A phenylalanine closes the chain of the bacterial flavoprotein WrbA, at a site where nonpolar loop residues meet a helix bearing both small and charged side chains. A 67-residue minibinder is modelled against this site with two helices. The structures described here are predictions, and every verdict on binding is computed from their interfaces, not measured.

Target sequence: MSPAKTLLIVYHSQSGNTERLARCVAEGASEAEGVSVRCLRAFDAGVDDLARCDGLLLGTPENFGTMSGALKDFFDRTFYPLEGQLTGLPYAVFVSAGNDGTNAVREIGRIANGYGWREVAPACIARGEVTETHLGECRDLGRAMAEGLAMGVF

Starting binder: QVFNFRRFTDSERRREVYLFFWRAIRRGIRRMRRNGIRDKEEQRRILAAFIERYRPLIDYLLDLARR

Folding the sequences together gives this model.
């Protein structure tokens, strides 16, 4: 059993925009020592991955005003098997969107409340074309999340 | 930044505490980047100092949230 904390990144990407954000989140998180970083597409992540993590980052495009179907499917597959077992899990969200993204964050937040997770950082929303500024913000999100886990403050 | 504890629920107080802490860590990371601090041990010392500076406050606020 490793003493290192595990940060799980679960994301879906349609056009590649969210994947670009997720890569930078993972890169930033990997700069921190003492944290094992796992980055999985939503369809590849499941109950065992979620049950073993110490922190969670969730990534999705906002399509039609909500999260991707793949991320919703991840929640549908993991909620009841783990109900009541993840209270207090620190999480944060990153979103790629055309011009908004706030509803995807809100909908994820409703589901996260059902698990009892705790939002520890503001959502990172990349509106429009993904820019270097967006990528830098996601890199900062990933590193700050990982550093907080490693030092025991989340 | 001043918290008004009478206006927070327990959940809101915890959330604000974590968000406050998150901002401190991010500020430390950005400060190290702006100042060109690349040495990993120095970075770790700086971040640890930021975190430990806030740990007593976080513990105090979380204790208040349980009352």
């Amino acid at each position: 059993m490793s003493p290192a904390k595990t940060l799980l990144i679960v994301y879906h990407s349609q056009s590649g925009n969210t994947e670009r954000l997720a890569r930078c989140v993972a890169e930033g998180a990997s700069e921190a020592e003492g944290v094992s970083v796992r980055c999985l597409r939503a369809f590849d992540a499941g109950v065992d991955d979620l049950a073993r993590c110490d922190g969670l980052l969730l990534g999705t495009p906002e399509n039609f005003g909500t999260m991707s179907g793949a991320l919703k499917d991840f929640f549908d597959r993991t909620f009841y098997p783990l109900e009541g077992q993840l209270t207090g899990l620190p999480y944060a969200v990153f979103v790629s969107a055309g011009n908004d993204g706030t509803n995807a964050v809100r909908e994820i937040g409703r589901i996260a409340n059902g698990y009892g997770w705790r939002e520890v950082a503001p959502a990172c929303i990349a509106r429009g074309e993904v820019t270097e500024t967006h990528l830098g913000e996601c890199r900062d999100l990933g590193r700050a999340m990982a550093e907080g886990l490693a030092m025991g403050v989340f | 930044q001043v918290f008004n504890f009478r206006r927070f629920t327990d959940s809101e107080r915890r959330r604000e505490v974590y968000l406050f802490f998150w901002r401190a860590i991010r500020r430390g990371i950005r400060r190290m980047r702006r100042n060109g601090i690349r040495d990993k041990e120095e970075q770790r010392r700086i971040l640890a100092a930021f975190i430990e500076r806030y740990r007593p406050l976080i513990d105090y606020l979380l204790d208040l949230a349980r009352r």

Each round mutates the working design, the best binder up to that point.

## Round 1: position 21

Phe21Leu leaves predicted binding about the same, and the working design stands. On the binder's first helix, Phe21 rests against target Val153. Leucine only grazes Val153 and Phe154, and binder Ile51 also loses Val153, suggesting that this packing has some slack.

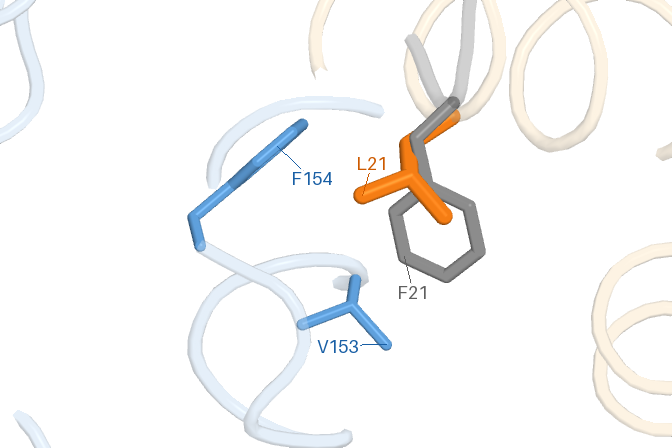
Phe21Leu beside target Val153 and Phe154, with the old side chain in gray, the new in orange and target residues in blue. Here and below, any dashes link polar atoms that lie close in one sampled model; the discussion ignores those that don't recur across predictions.

## Round 2: positions 30, 40 and 48

Arg30Ala/Lys40Pro/Ala48Glu gives a predicted loss. Ala30 gives up a salt bridge to target Asp140. On the second helix, Pro40 trades a hydrogen bond to the backbone of target Glu31 for contact with target Glu33, while Glu48 settles against target Met151. The new packing apparently fails to repay the lost polar bonds.

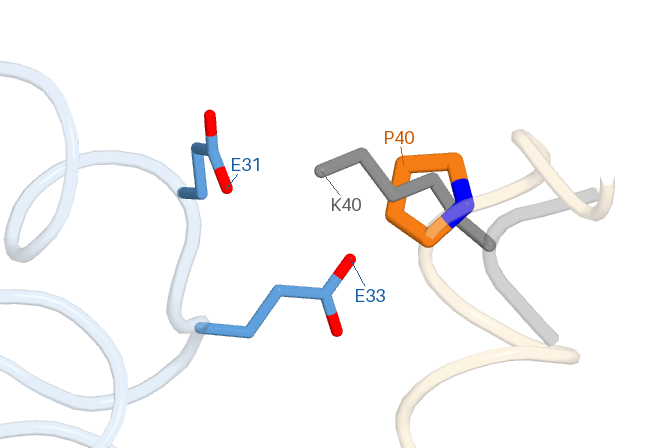
Lys40Pro with target Glu31 and Glu33.

## Round 3: position 25

Ile25Met is expected to hurt. Ile25, on the first helix, lies against target Ala144 and Phe154. Methionine keeps Ala144 but reaches Glu147 instead of Phe154, which binder Phe21 picks up. A flexible chain may fill this space less snugly than a branched one.

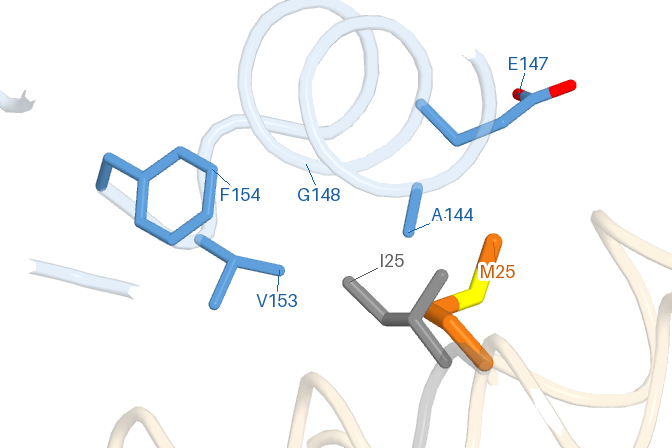
Ile25Met among target Ala144, Glu147 and Phe154.

## Round 4: positions 19, 21 and 40

Leu19Phe/Phe21Ser/Lys40Asp brings a large predicted loss, and the binder cannot be placed reliably. Serine removes the ring that covers target Val153, while the other mutations alter residues touching target Ala121, Pro122 and Glu31. Their effects cannot be separated.

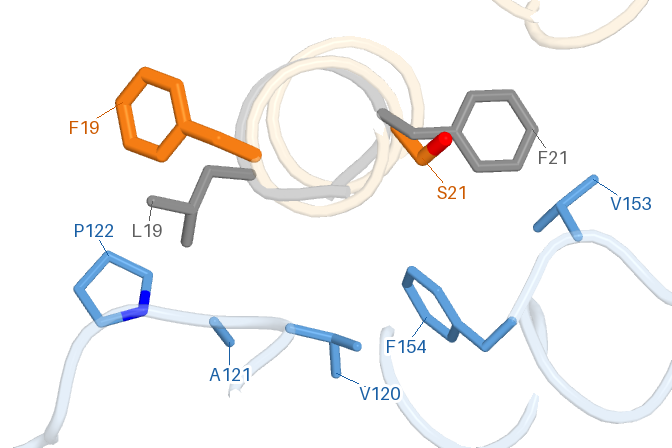
Leu19Phe and Phe21Ser laid onto the working design's pose, near target Ala121, Pro122 and Val153.

## Round 5: position 25

Ile25Val is expected to hurt badly. Valine retains target Ala144 but no longer reaches Phe154, and binder Ile51 loses target Val153. Since valine keeps isoleucine's branching and is just one carbon smaller, reach seems to matter here.

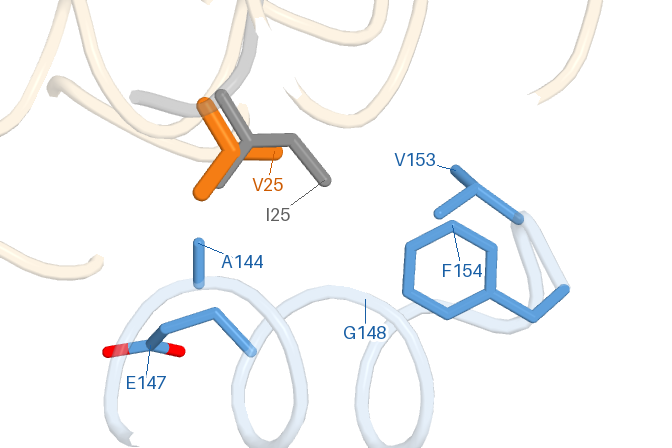
Ile25Val with target Ala144, Val153 and Phe154.

## Round 6: positions 18, 19 and 51

Tyr18Phe/Leu19Phe/Ile51Leu yields a predicted gain and becomes the working design. Phe18 keeps tyrosine's contacts with target Arg118, Val120 and Phe154. Phe19 spreads along the target loop, adding Glu119 and Val120 to Ala121 and Pro122. Leu51 holds target Met151 but releases Val153, and binder Arg26 now meets target Asp140. Broader coverage of the loop is a plausible cause, though no mutation is tested alone.

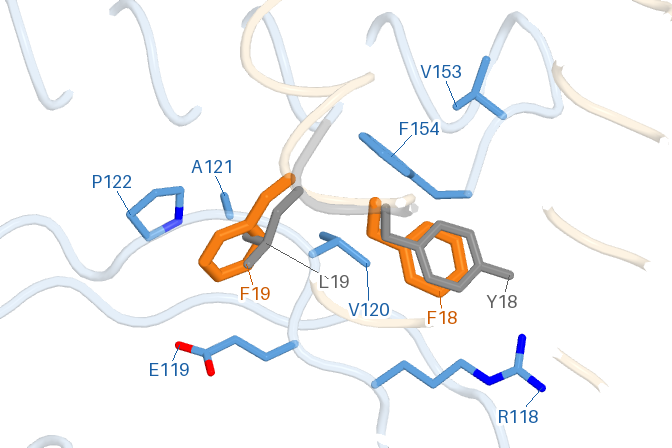
Tyr18Phe and Leu19Phe with target Arg118 through Pro122 and Phe154.

## Round 7: positions 18, 33 and 44

With Phe18Tyr/Arg33Gly/Arg44Tyr comes a large predicted loss. Tyr18 keeps the same partners, but binder positions 33 and 44 lose their salt bridges to target Asp140 and Glu33, respectively. The binder shifts, and its Trp22 parts from target Leu141 and Phe154. Lost charge pairing may be responsible, along with glycine's tendency to loosen a helix.

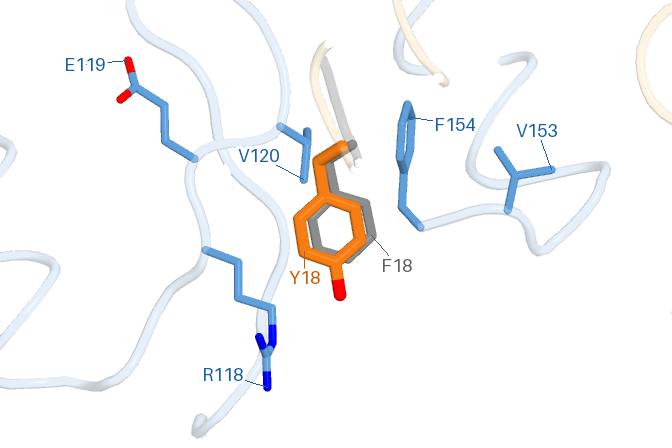
Phe18Tyr with target Arg118, Val120 and Phe154.

## Round 8: positions 25, 43 and 44

Ile25Glu/Gln43Phe/Arg44Ala is expected to hurt severely, and no dependable pose emerges. In the earlier arrangement, glutamate would bring a charge against nonpolar target Ala144 and Met151. The other mutations remove the groups that hydrogen-bond to target Arg143 and pair with target Glu33.

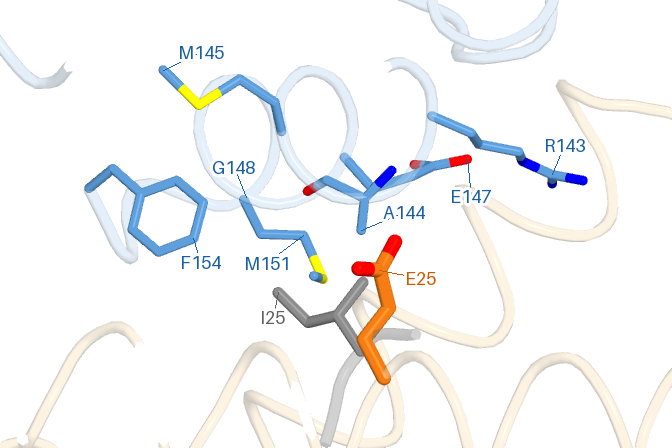
Ile25Glu laid onto the working design's pose, near target Ala144, Glu147 and Met151.

## Round 9: position 29

Ile29Tyr produces a large predicted gain and is carried forward. On the first helix, tyrosine preserves isoleucine's packing against target Arg143 and Ala144 and adds a hydrogen bond to Asp140. A ring tipped with a hydroxyl appears well suited to this border between nonpolar and charged surface. Neighbouring contacts also change: binder Arg44 gains a salt bridge to target Glu147, while binder Arg33 loses its bridge to Asp140.

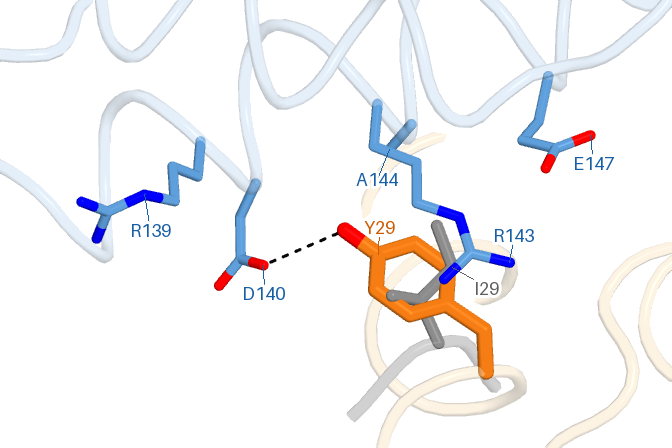
Ile29Tyr with target Asp140, Arg143 and Ala144.

## Round 10: positions 19, 25 and 55

Phe19Met/Ile25Val/Arg55Tyr results in a large predicted loss, with the binder's placement uncertain. It removes the ring covering target Glu119 through Pro122 and the arginine that bonds to the backbone of target Met151 and Gly152. Given round 5, Val25 alone might account for much of the loss.

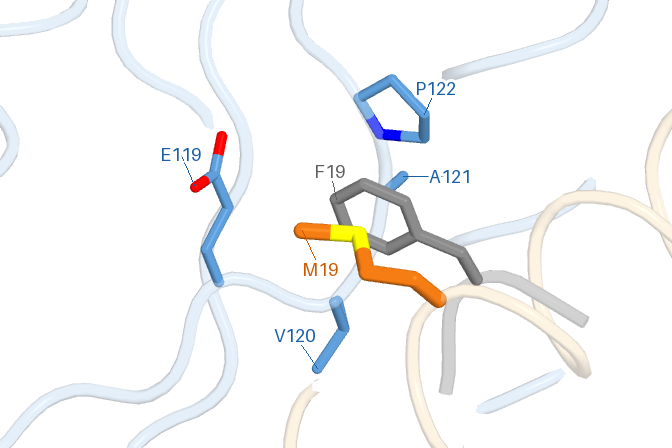
Phe19Met with target Glu119 through Pro122.

## Round 11: position 62

Leu62Tyr is expected to hurt greatly. Near the end of the second helix, tyrosine keeps leucine's contacts with target Val153 and Phe154 and adds a hydrogen bond to the Phe154 backbone. Binder Arg15 loses its packing against target Glu119, but the contacts do not explain so large a setback.

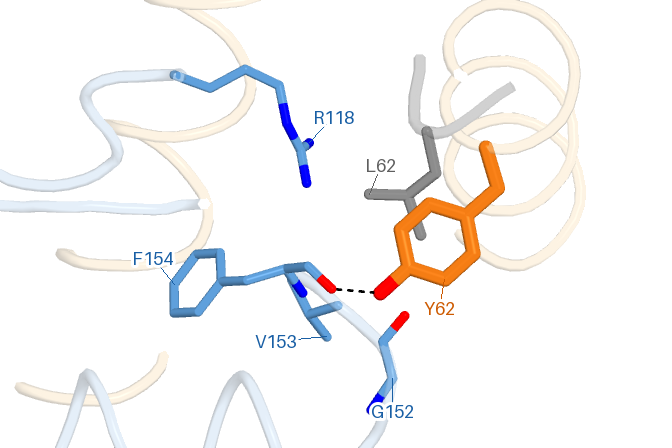
Leu62Tyr with target Arg118, Val153 and Phe154.

## Round 12: positions 19, 40 and 62

For Phe19Val/Lys40Asn/Leu62Tyr the predicted loss is large, and no trustworthy pose is found. Valine offers less surface to the target loop around Val120, and asparagine shortens the side chain that touches target Glu31. Tyr62 is already unfavorable by itself.

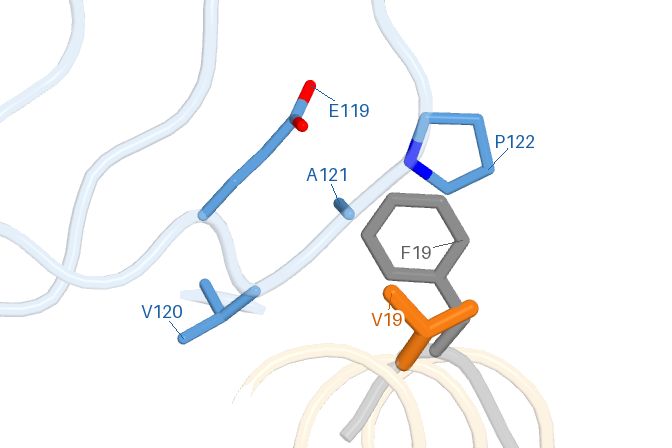
Phe19Val with target Glu119 through Pro122.

## Round 13: positions 21, 22 and 29

Phe21Tyr/Trp22Phe/Tyr29Ile is expected to hurt. Tyr21 still meets target Val153, and Phe22 keeps tryptophan's partners, target Ala121, Pro122, Leu141, Ala144 and Phe154. Ile29 forfeits the hydrogen bond to target Asp140. Undoing round 9 is a likely cause, despite salt bridges gained from binder Arg30 to target Glu137 and from binder Arg33 to Asp140.

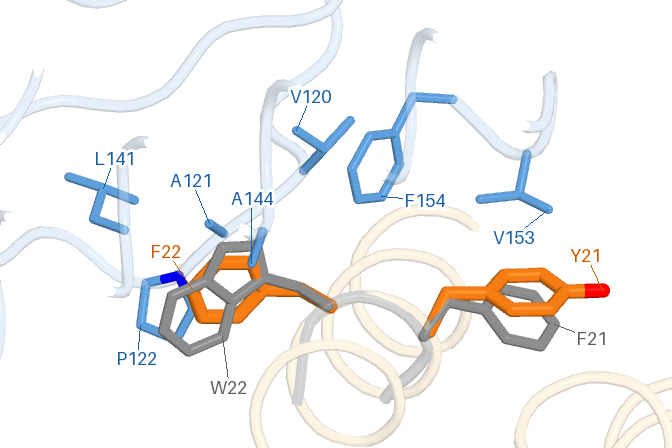
Trp22Phe and Phe21Tyr with target Pro122, Leu141, Ala144, Val153 and Phe154.

## Round 14: positions 15, 25 and 30

Arg15His/Ile25Gln/Arg30Tyr leads to a large predicted loss and leaves the pose unresolved. The arginines that pair with target Glu119 and Asp140 are gone, and a polar amide replaces the hydrocarbon against target Ala144 and Met151. Any of these changes could contribute.

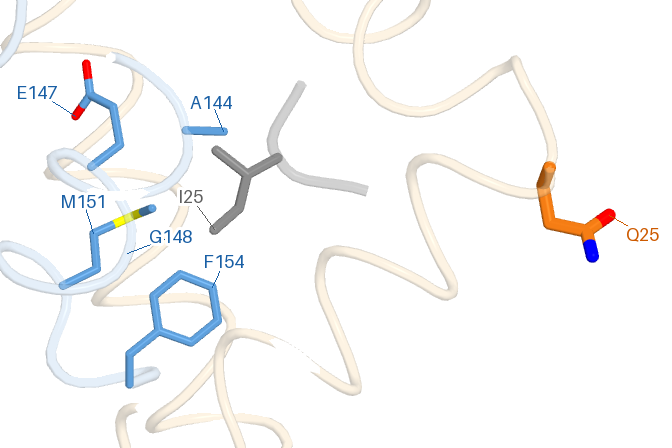
Ile25Gln laid onto the working design's pose, near target Ala144, Glu147 and Met151.

## Round 15: positions 18, 33 and 40

Phe18Tyr/Arg33Ile/Lys40Arg registers a predicted loss. Tyr18 and Arg40 keep their predecessors' partners, and Ile33 removes a positive charge from beside target Arg143, which might seem useful. Binder Leu62 loses target Val153, but otherwise the contacts offer little explanation.

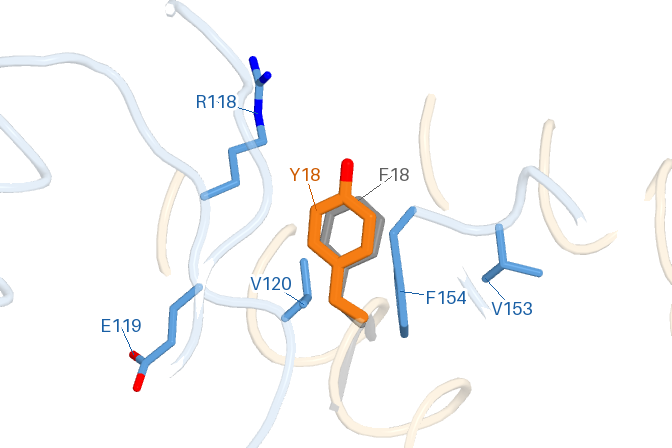
Phe18Tyr beside target Arg118, Val120, Val153 and Phe154.

## Round 16: position 25

Ile25Leu is expected to hurt sharply. Isoleucine here touches target Ala144, Glu147 and Met151, whereas leucine meets Phe154 instead. Binder Tyr29, one helical turn away, loses both its hydrogen bond to target Asp140 and its contact with Ala144. Because the two side chains are isomers, the result points to shape as well as size.

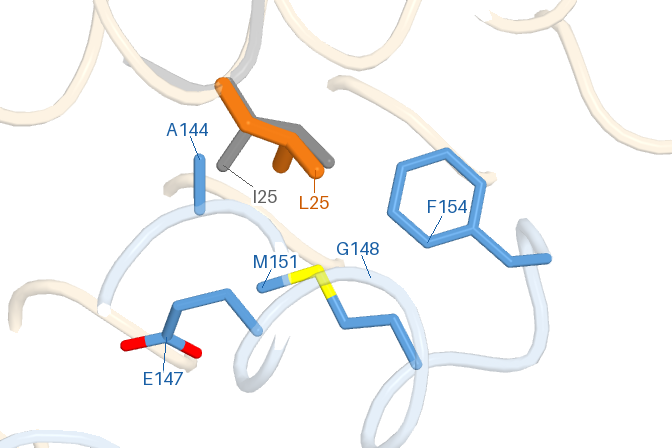
Ile25Leu among target Ala144, Glu147, Met151 and Phe154.

## Round 17: position 58

Ile58Val incurs a large predicted loss. On the second helix, Ile58 reaches target Val153, while the shorter valine makes no lasting contact. Farther away, binder Tyr29 loses its bond to target Asp140, and binder Arg15 its packing against target Glu119. A small gap may therefore alter how the whole binder sits.

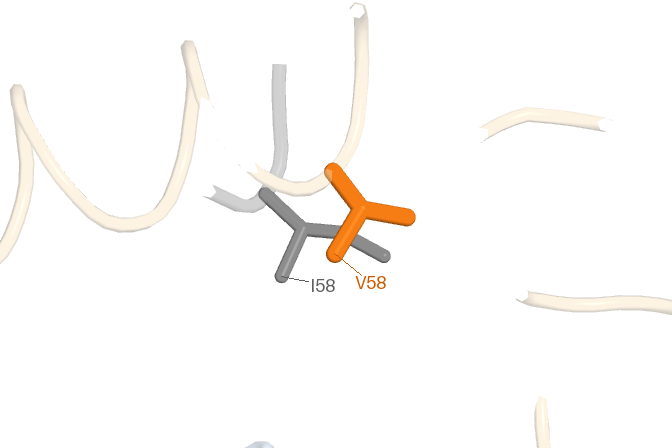
Ile58Val, with the old binder laid onto the new pose and no target residue near enough to draw.

## Round 18: positions 30, 40 and 51

Arg30Glu/Lys40Glu/Leu51Lys is expected to hurt heavily, and the complex cannot be modelled with confidence. In the earlier pose, the glutamates would face target Asp140 and Glu31, inviting repulsion, and lysine would bring a charge to the nonpolar contact with target Met151.

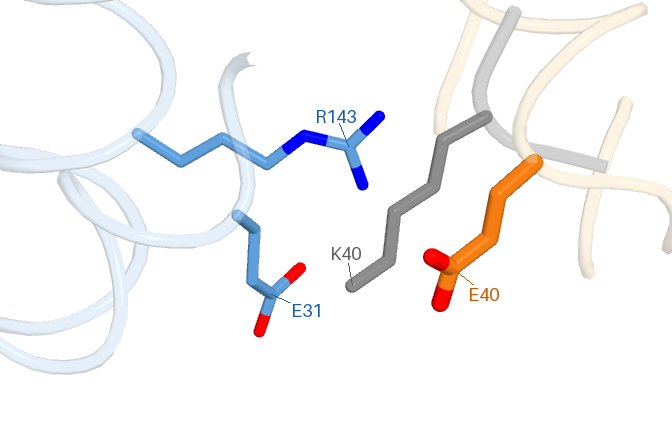
Lys40Glu laid onto the working design's pose, near target Glu31 and Arg143.

## What the target asks of a binder

The best design is that of round 9, which carries Tyr18Phe/Leu19Phe/Ile29Tyr/Ile51Leu. It shows a large predicted gain over the start and has a confidently modelled interface.

Final binder: QVFNFRRFTDSERRREVFFFFWRAIRRGYRRMRRNGIRDKEEQRRILAAFLERYRPLIDYLLDLARR

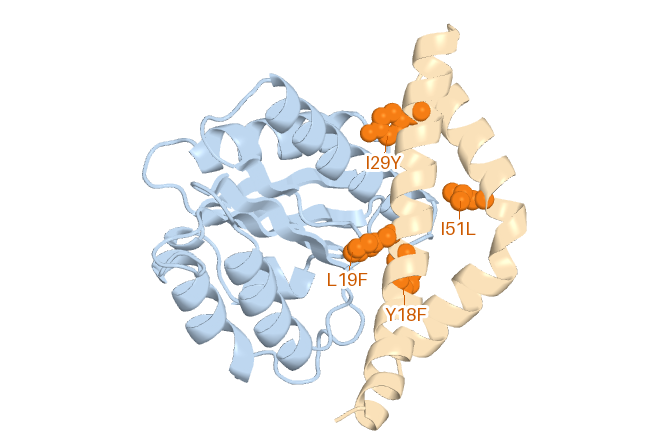
The final complex, with the target in pale blue, the binder in pale orange and side chains that differ from the start as orange spheres.

The predictions favor an aromatic face on the binder's first helix. Phe18 and Phe19 cover the target loop from Arg118 to Pro122, and Trp22 spans from that loop to target Leu141, Ala144 and Phe154, although none of these is tested alone. The clearest preferences are for isoleucine at binder position 25, against target Ala144, and tyrosine at 29, within bonding reach of target Asp140. Position 21 appears more forgiving, accepting leucine in the starting design.

On the second helix, the favored design sets aliphatic Leu47, Leu51, Ile58 and Leu62 along target Met151, Val153 and Phe154. Around this core, binder Arg15, Arg30 and Arg44 pair with target Glu119, Asp140 and Glu147. Binder Gln43 hydrogen-bonds to target Arg143, and binder Arg55 to the backbone of target Met151 and Gly152.

The predictions disfavor even conservative replacements of binder Ile25, as well as valine at 58 and tyrosine at 62. Combined mutations also argue, less specifically, against removing the salt-bridging arginines, placing acids at 30 or 40, or putting polar groups into the nonpolar core. An added hydrogen bond is no guarantee: it accompanies a large predicted gain at position 29 and a large predicted loss at 62.